Nanobody design against a DUF2790 domain-containing protein

A tyrosine on one strand of the target, a DUF2790 domain-containing protein from Gammaproteobacteria, meets two loops of the starting nanobody at once. With a leucine, a methionine and an isoleucine, it forms a hydrophobic patch within the site. All structures and outcomes here come from a predictive model, and no binding has been measured.

Target sequence: MKLLKRLLPITLLLAAGCTYAQSFPEDKVRQIEQKSVEIAQKYAERTGKPVPEVQDYSYSMKLNVAKVIYQSPNIEYCGAVPMIMVFEDSNDELRSIRYRSYGECRNQR

Starting nanobody: QVQLQESGGGLVQAGGSLRLSCAASGSILSRGFMTWYRQAPGKQREWVATMTPGGGTSYASSVEGRFTLSRDNAKNTVYLQMNSLKPEDTAVYYCNLIYNGQRYWGQGTQVTVSS

Both chains are numbered sequentially, without an antibody numbering scheme, and every swap is in the binder. The tyrosine is target Y99, and binder F33 in CDR1 covers it together with target L63, M85 and I97. CDR1 also pairs its backbone with target Y102, CDR2 lies beside target Y57, and CDR3 runs along the target from V65 to Q71.

The first variant swaps S to M at position 30 and I to Y at position 98, and ranks far lower than the start. Binder S30 hydrogen bonds to the backbone of target Y102, while I98 rests against target V65 and V68. The variant cannot be placed reliably. A tyrosine may be too bulky beside the two valines, but either swap could be responsible.

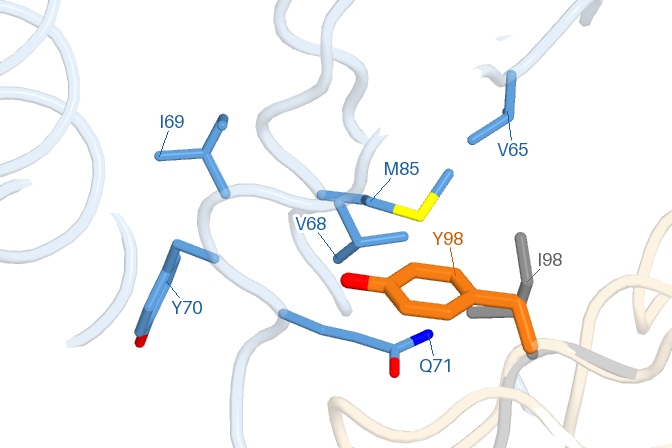
I to Y at position 98, laid onto the earlier pose, with the old side chain gray, the new one orange and target residues including V65 and V68 blue. Dashes in these pictures mark polar contacts in a single prediction; only those that persist from model to model count as bonds in the text.

Swapping S to R at position 30 and R to K at position 31 is expected to enhance affinity. R30 keeps the backbone pairing with target Y102 and trades serine's additional hydrogen bond for packing against that tyrosine. K31 gives up a salt bridge to target E76 and a backbone hydrogen bond to N74, and only brushes the surface. The long arginine lying against Y102 plausibly outweighs these losses, though the swaps are not tested apart. Both are carried forward.

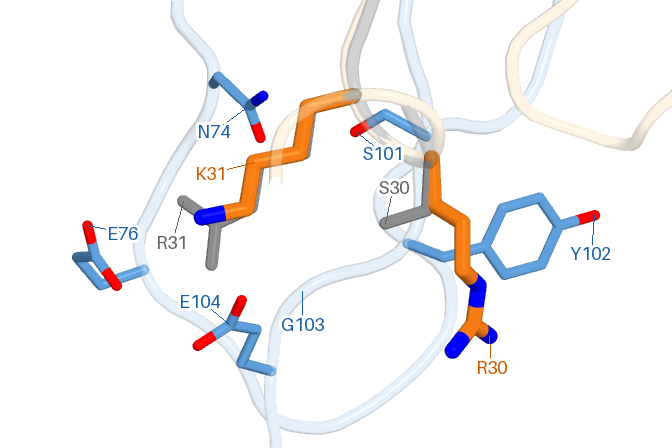
S to R at position 30 and R to K at position 31, with target N74, E76 and Y102.

S to A at position 27 with G to I at position 54 is strongly disfavored by the calculation. Both original residues only graze the target. I54 now leans on target Y57, but the pose shifts: binder R30 loses its hold on target Y102, and F33 leaves target I97. The new contact seems to come at the expense of the CDR1 fit, and neither swap is kept.

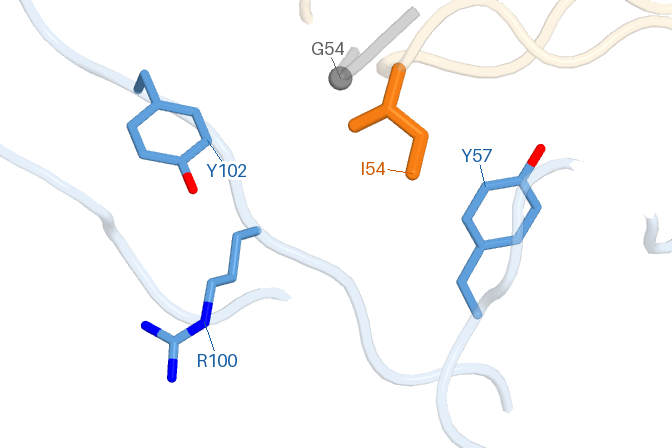
G to I at position 54, with target Y57, R100 and Y102.

A variant with G to K at position 56 and R to Q at position 103 ranks far below the best design so far. Binder G56 sits at the edge of target Y57, while R103 lies on target V68 and hydrogen bonds to the backbone of A66. The shorter glutamine might not reach as well, but no trustworthy pose emerges to confirm it.

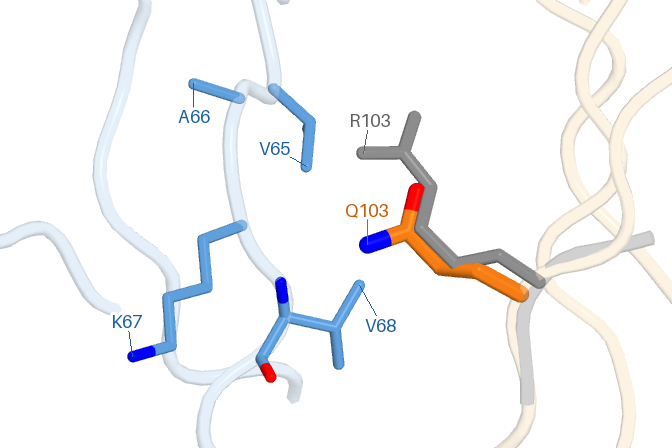
R to Q at position 103, with target V65, A66, K67 and V68.

Together, R to S at position 30, F to I at position 33 and T to V at position 52 are predicted to diminish binding sharply. The swaps remove the arginine from target Y102, the aromatic ring from the hydrophobic patch and a hydroxyl from beside target Y57, and the binder's placement becomes uncertain. Since the starting design docks with S30, suspicion falls more on the other two.

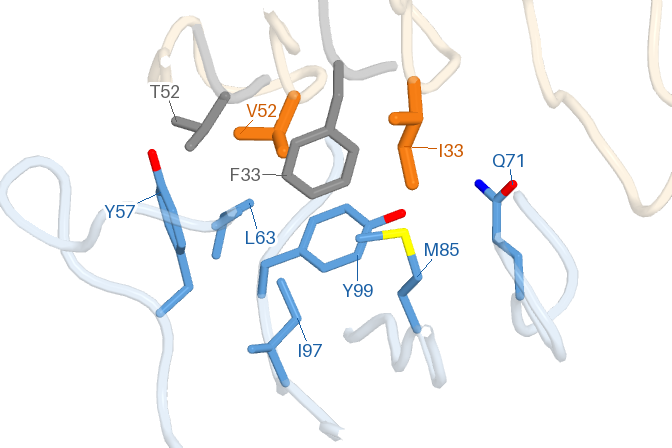
F to I at position 33 and T to V at position 52, with target Y57, L63, M85, I97 and Y99.

F to G at position 33 plus N to H at position 100 is computed to be highly unfavorable. Binder F33 spans the patch and the backbone of N100 hydrogen bonds to target Q71, whereas the variant finds no convincing fit. Glycine has no side chain to cover the patch, a likely cost, although the histidine may contribute.

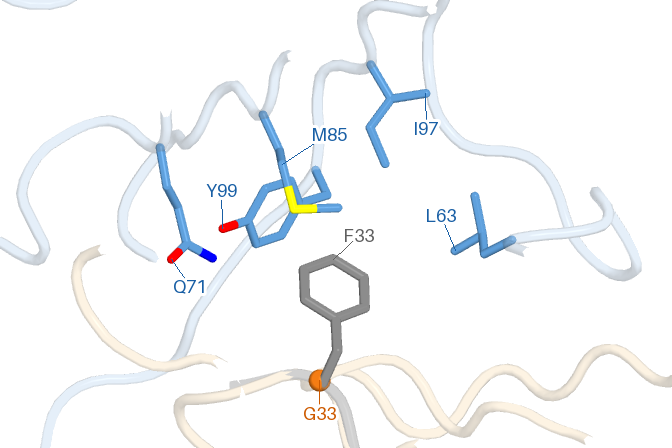
F to G at position 33, laid onto the earlier pose, with target L63, M85, I97 and Y99.

With S to R at position 27, I to P at position 98 and Y to G at position 99, the design ranks much lower. Of the three original binder residues, only I98 makes firm contact, with target V65 and V68, and the new contacts cannot be assigned. Proline removes a backbone hydrogen bond donor and glycine adds flexibility, so the pair may disturb the shape of CDR3.

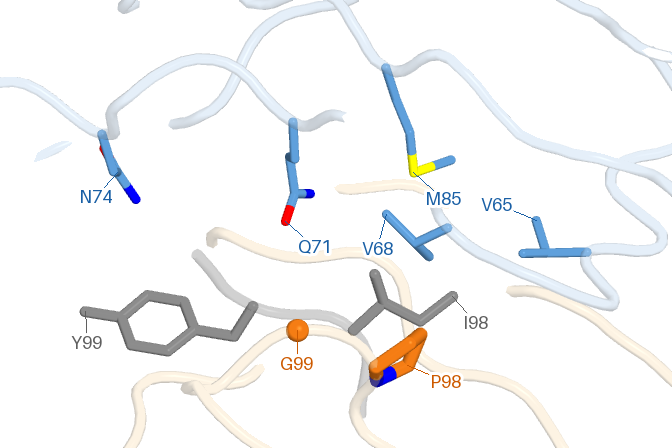
I to P at position 98 and Y to G at position 99, laid onto the earlier pose, with target V65, V68, Q71 and N74.

T to A at position 57, N to Y at position 100 and G to K at position 101 are expected to reduce affinity greatly. Binder T57 is peripheral, but N100 and G101 both hydrogen bond to target Q71 through their backbones. Such bonds depend on loop conformation, which the new side chains may alter. The modelled complex is too uncertain to say.

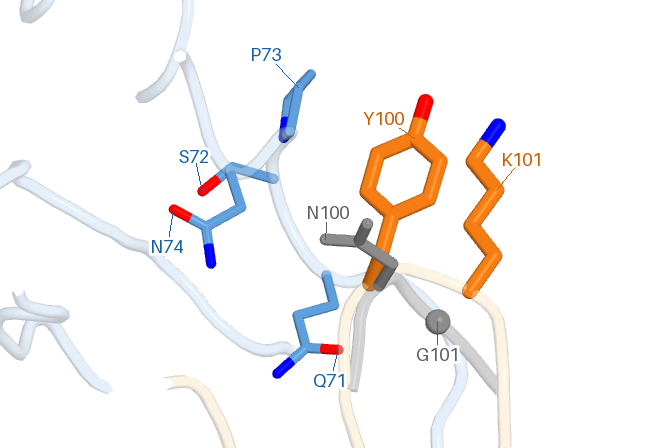
N to Y at position 100 and G to K at position 101, laid onto the earlier pose, with target Q71 through N74.

The pairing of P to N at position 53 with G to I at position 56 is heavily disfavored by the calculation. Binder P53 sits against target Y99 and S101, and G56 is near target Y57. No dependable pose remains. Replacing a rigid proline and a flexible glycine together could reshape the CDR2 turn, where branched isoleucine may fit poorly.

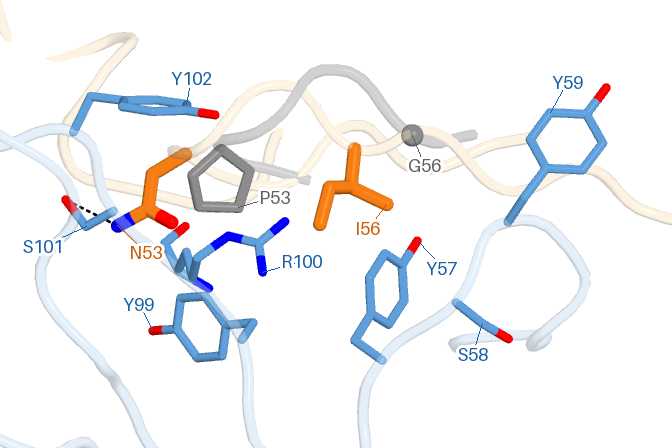
P to N at position 53 and G to I at position 56, with target Y57, Y59, Y99 and S101.

T to S at position 52, G to M at position 101 and R to M at position 103 are predicted to boost binding. S52 stays against target Y57. M101 keeps the backbone bond to target Q71 and adds packing against Y70 and Q71. M103 loses arginine's bond to target A66 but covers V65 as well as V68. Elsewhere, binder S27 gains a hydrogen bond to target E104 and F33 reaches target Y57, while binder W47 and T50 lose their bonds to target L63. Flexible, nonpolar methionines appear to suit this largely hydrophobic stretch, though no swap can be credited alone. All three join the best design so far.

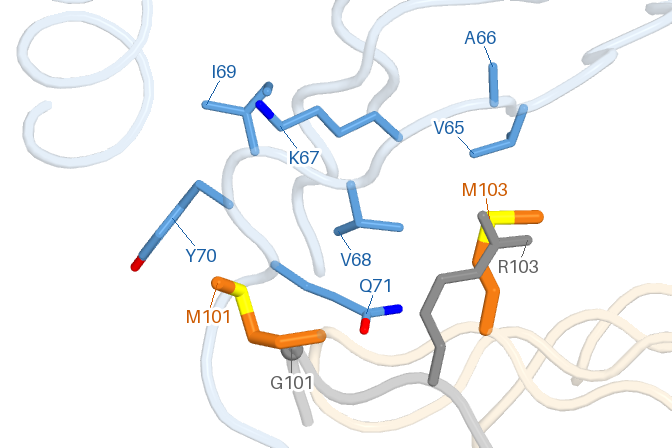
G to M at position 101 and R to M at position 103, with target V65, V68, Y70 and Q71.

On this new background, R to S at position 30 with F to I at position 33 ranks far lower. Binder R30 lies against target Y102 and F33 covers the patch and target Y57, but their replacements yield no credible complex. Position 52 is untouched this time, so these two swaps suffice for the loss. Isoleucine is hydrophobic, yet probably lacks the reach and flat face of the ring.

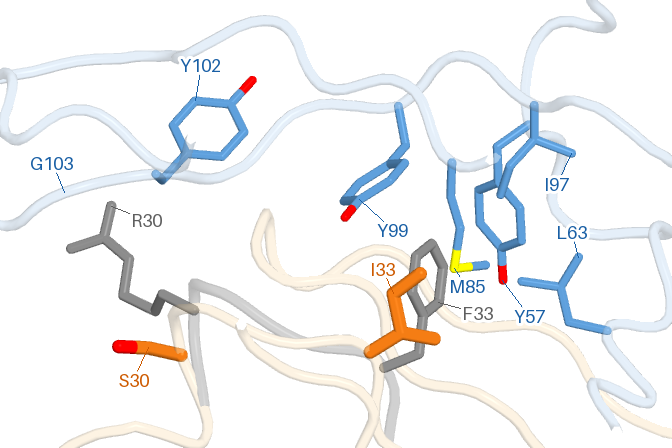
R to S at position 30 and F to I at position 33, with target Y57, L63, M85, I97, Y99 and Y102.

S to N at position 27 and R to P at position 30 are computed to be unfavorable. N27 still hydrogen bonds to target E104, and P30 retains both the backbone pairing and the packing with target Y102. The contacts therefore do not explain the drop, though proline may strain CDR1.

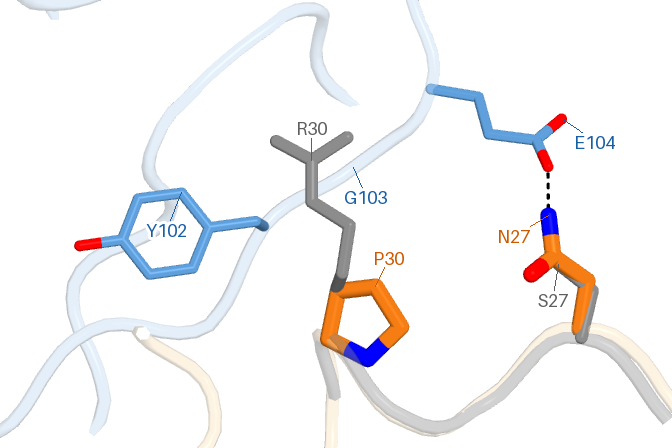
S to N at position 27 and R to P at position 30, with target Y102, G103 and E104.

S to N at position 27 and G to M at position 56 are favored by the calculation. N27 preserves the bond to target E104. Where glycine only skims target Y59, M56 stretches across target Y57, S58 and Y59. Methionine fits well against aromatic rings, and this added packing is the likelier source of the gain, although it is not isolated. The earlier lysine and isoleucine at position 56 each came with another swap, so their own effects are unclear. N27 and M56 are both carried forward.

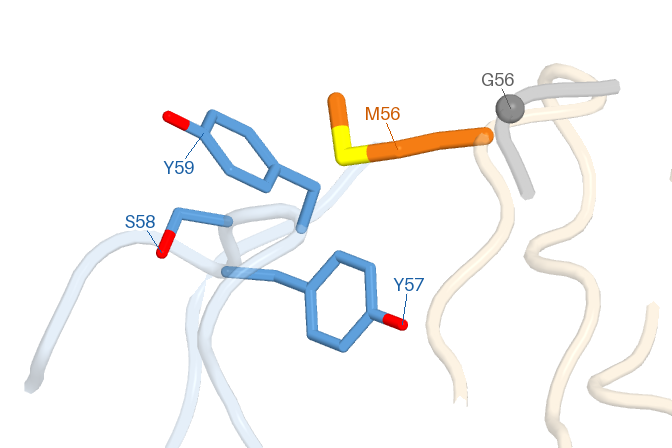
G to M at position 56, with target Y57, S58 and Y59.

Swapping T to S at position 57 and Y to R at position 99 is expected to reduce affinity steeply. Before and after, position 57 makes only glancing contact with target Y59, and position 99 with target Q71 and N74. Nothing in these contacts accounts for so large a loss. Binder Y99 might instead help support CDR3.

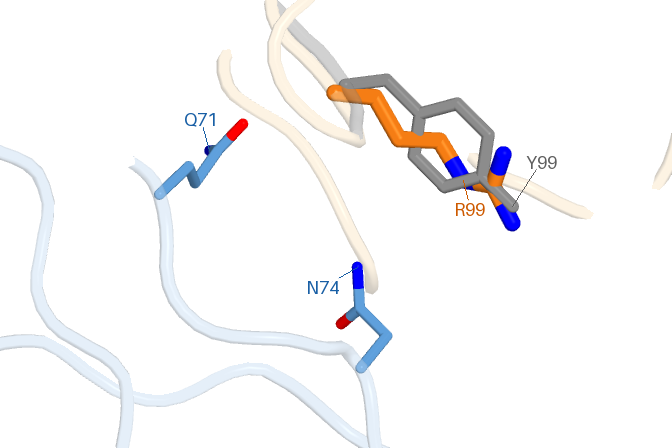
Y to R at position 99, with target Q71 and N74.

I to A at position 98, Y to S at position 99 and N to T at position 100 are computed to be very unfavorable. In the best design so far, binder I98 meets target V65, Y99 has little contact, and N100 hydrogen bonds to both target Q71 and N74. The variant has no well-defined position on the target, perhaps because it disrupts packing and polar contacts together.

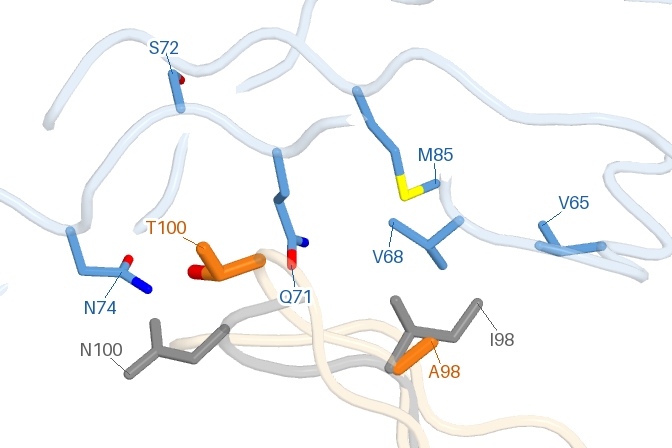
I to A at position 98 and N to T at position 100, laid onto the earlier pose, with target V65, Q71 and N74.

A variant carrying F to S at position 33 and N to L at position 100 is predicted to diminish binding severely. Serine offers a small polar group in place of the ring on the hydrophobic patch, and leucine cannot reproduce asparagine's side-chain bond to target N74. Either mismatch could explain why the binder no longer docks with any certainty.

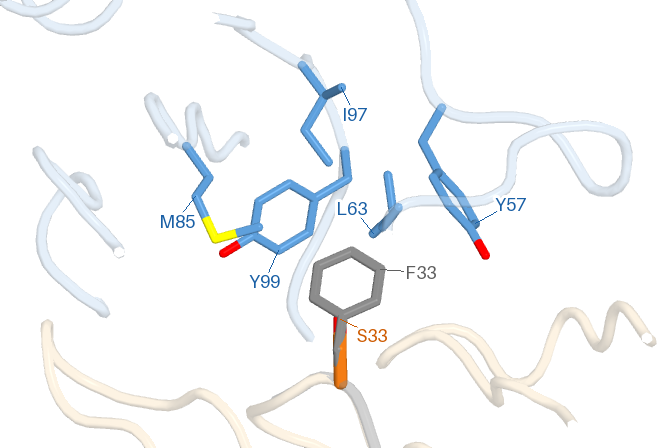
F to S at position 33, laid onto the earlier pose, with target Y57, L63, M85, I97 and Y99.

R to A at position 30 with Y to D at position 99 ranks lower. A30 loses both the backbone pairing and the packing with target Y102. D99 remains marginal to the interface, but its neighbor N100 loses the bond to target N74. Both loops seem to loosen, and neither swap is kept.

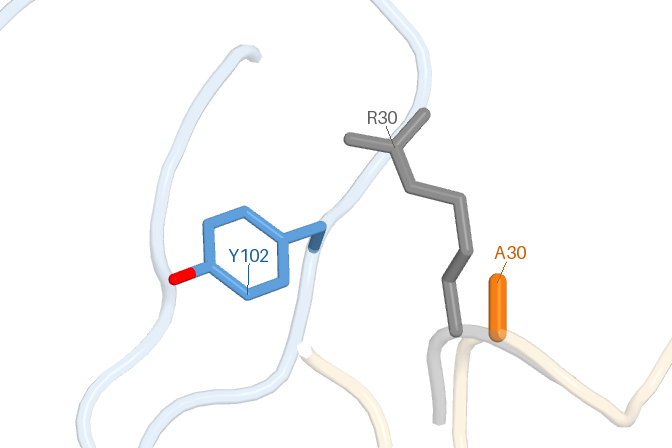
R to A at position 30, with target Y102.

The best design overall carries N27, R30, K31, S52, M56, M101 and M103. It ranks far higher than the start, and its interface is predicted with confidence.

Final nanobody: QVQLQESGGGLVQAGGSLRLSCAASGNILRKGFMTWYRQAPGKQREWVATMSPGGMTSYASSVEGRFTLSRDNAKNTVYLQMNSLKPEDTAVYYCNLIYNMQMYWGQGTQVTVSS

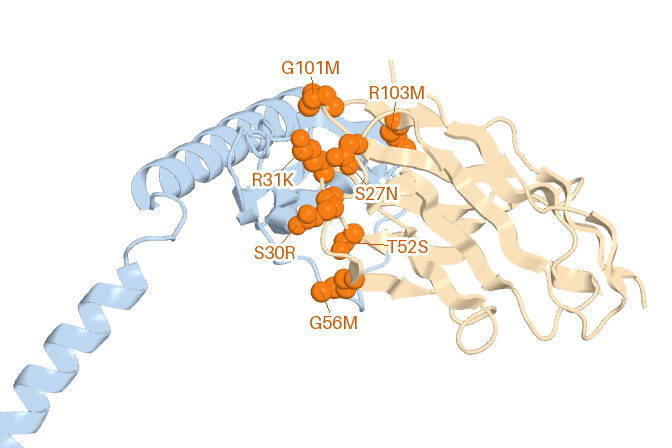
The final complex, with the target pale blue, the binder pale orange and side chains that differ from the start as orange spheres.

The predictions favor a binder with an aromatic ring at position 33, covering target Y57, L63, M85, I97 and Y99. Around it they favor flexible nonpolar side chains: M56 on target Y57 to Y59, M101 on target I69 to Q71, and M103 on target V65 and V68. Binder I98 adds a compact hydrophobic contact with target V65, P53 rests on target Y99, and a small serine at 52 fits beside target Y57.

Among polar contacts, the favored arrangement has a long side chain such as arginine at position 30, lying on target Y102 with the backbones paired. Asparagine at 100 links target Q71 and N74, and a small polar residue at 27 reaches target E104. The salt bridge to target E76 appears dispensable.

The calculation disfavors variants that shrink binder F33, replace its I98, Y99 or N100, exchange R30 for a short residue, or alter P53 or G54 in the CDR2 turn. Because every swap is made alongside others, these preferences are inferences, firmest where several variants agree. Binder Y99 deserves particular care: it has little contact with the target, yet every variant that replaces it ranks lower.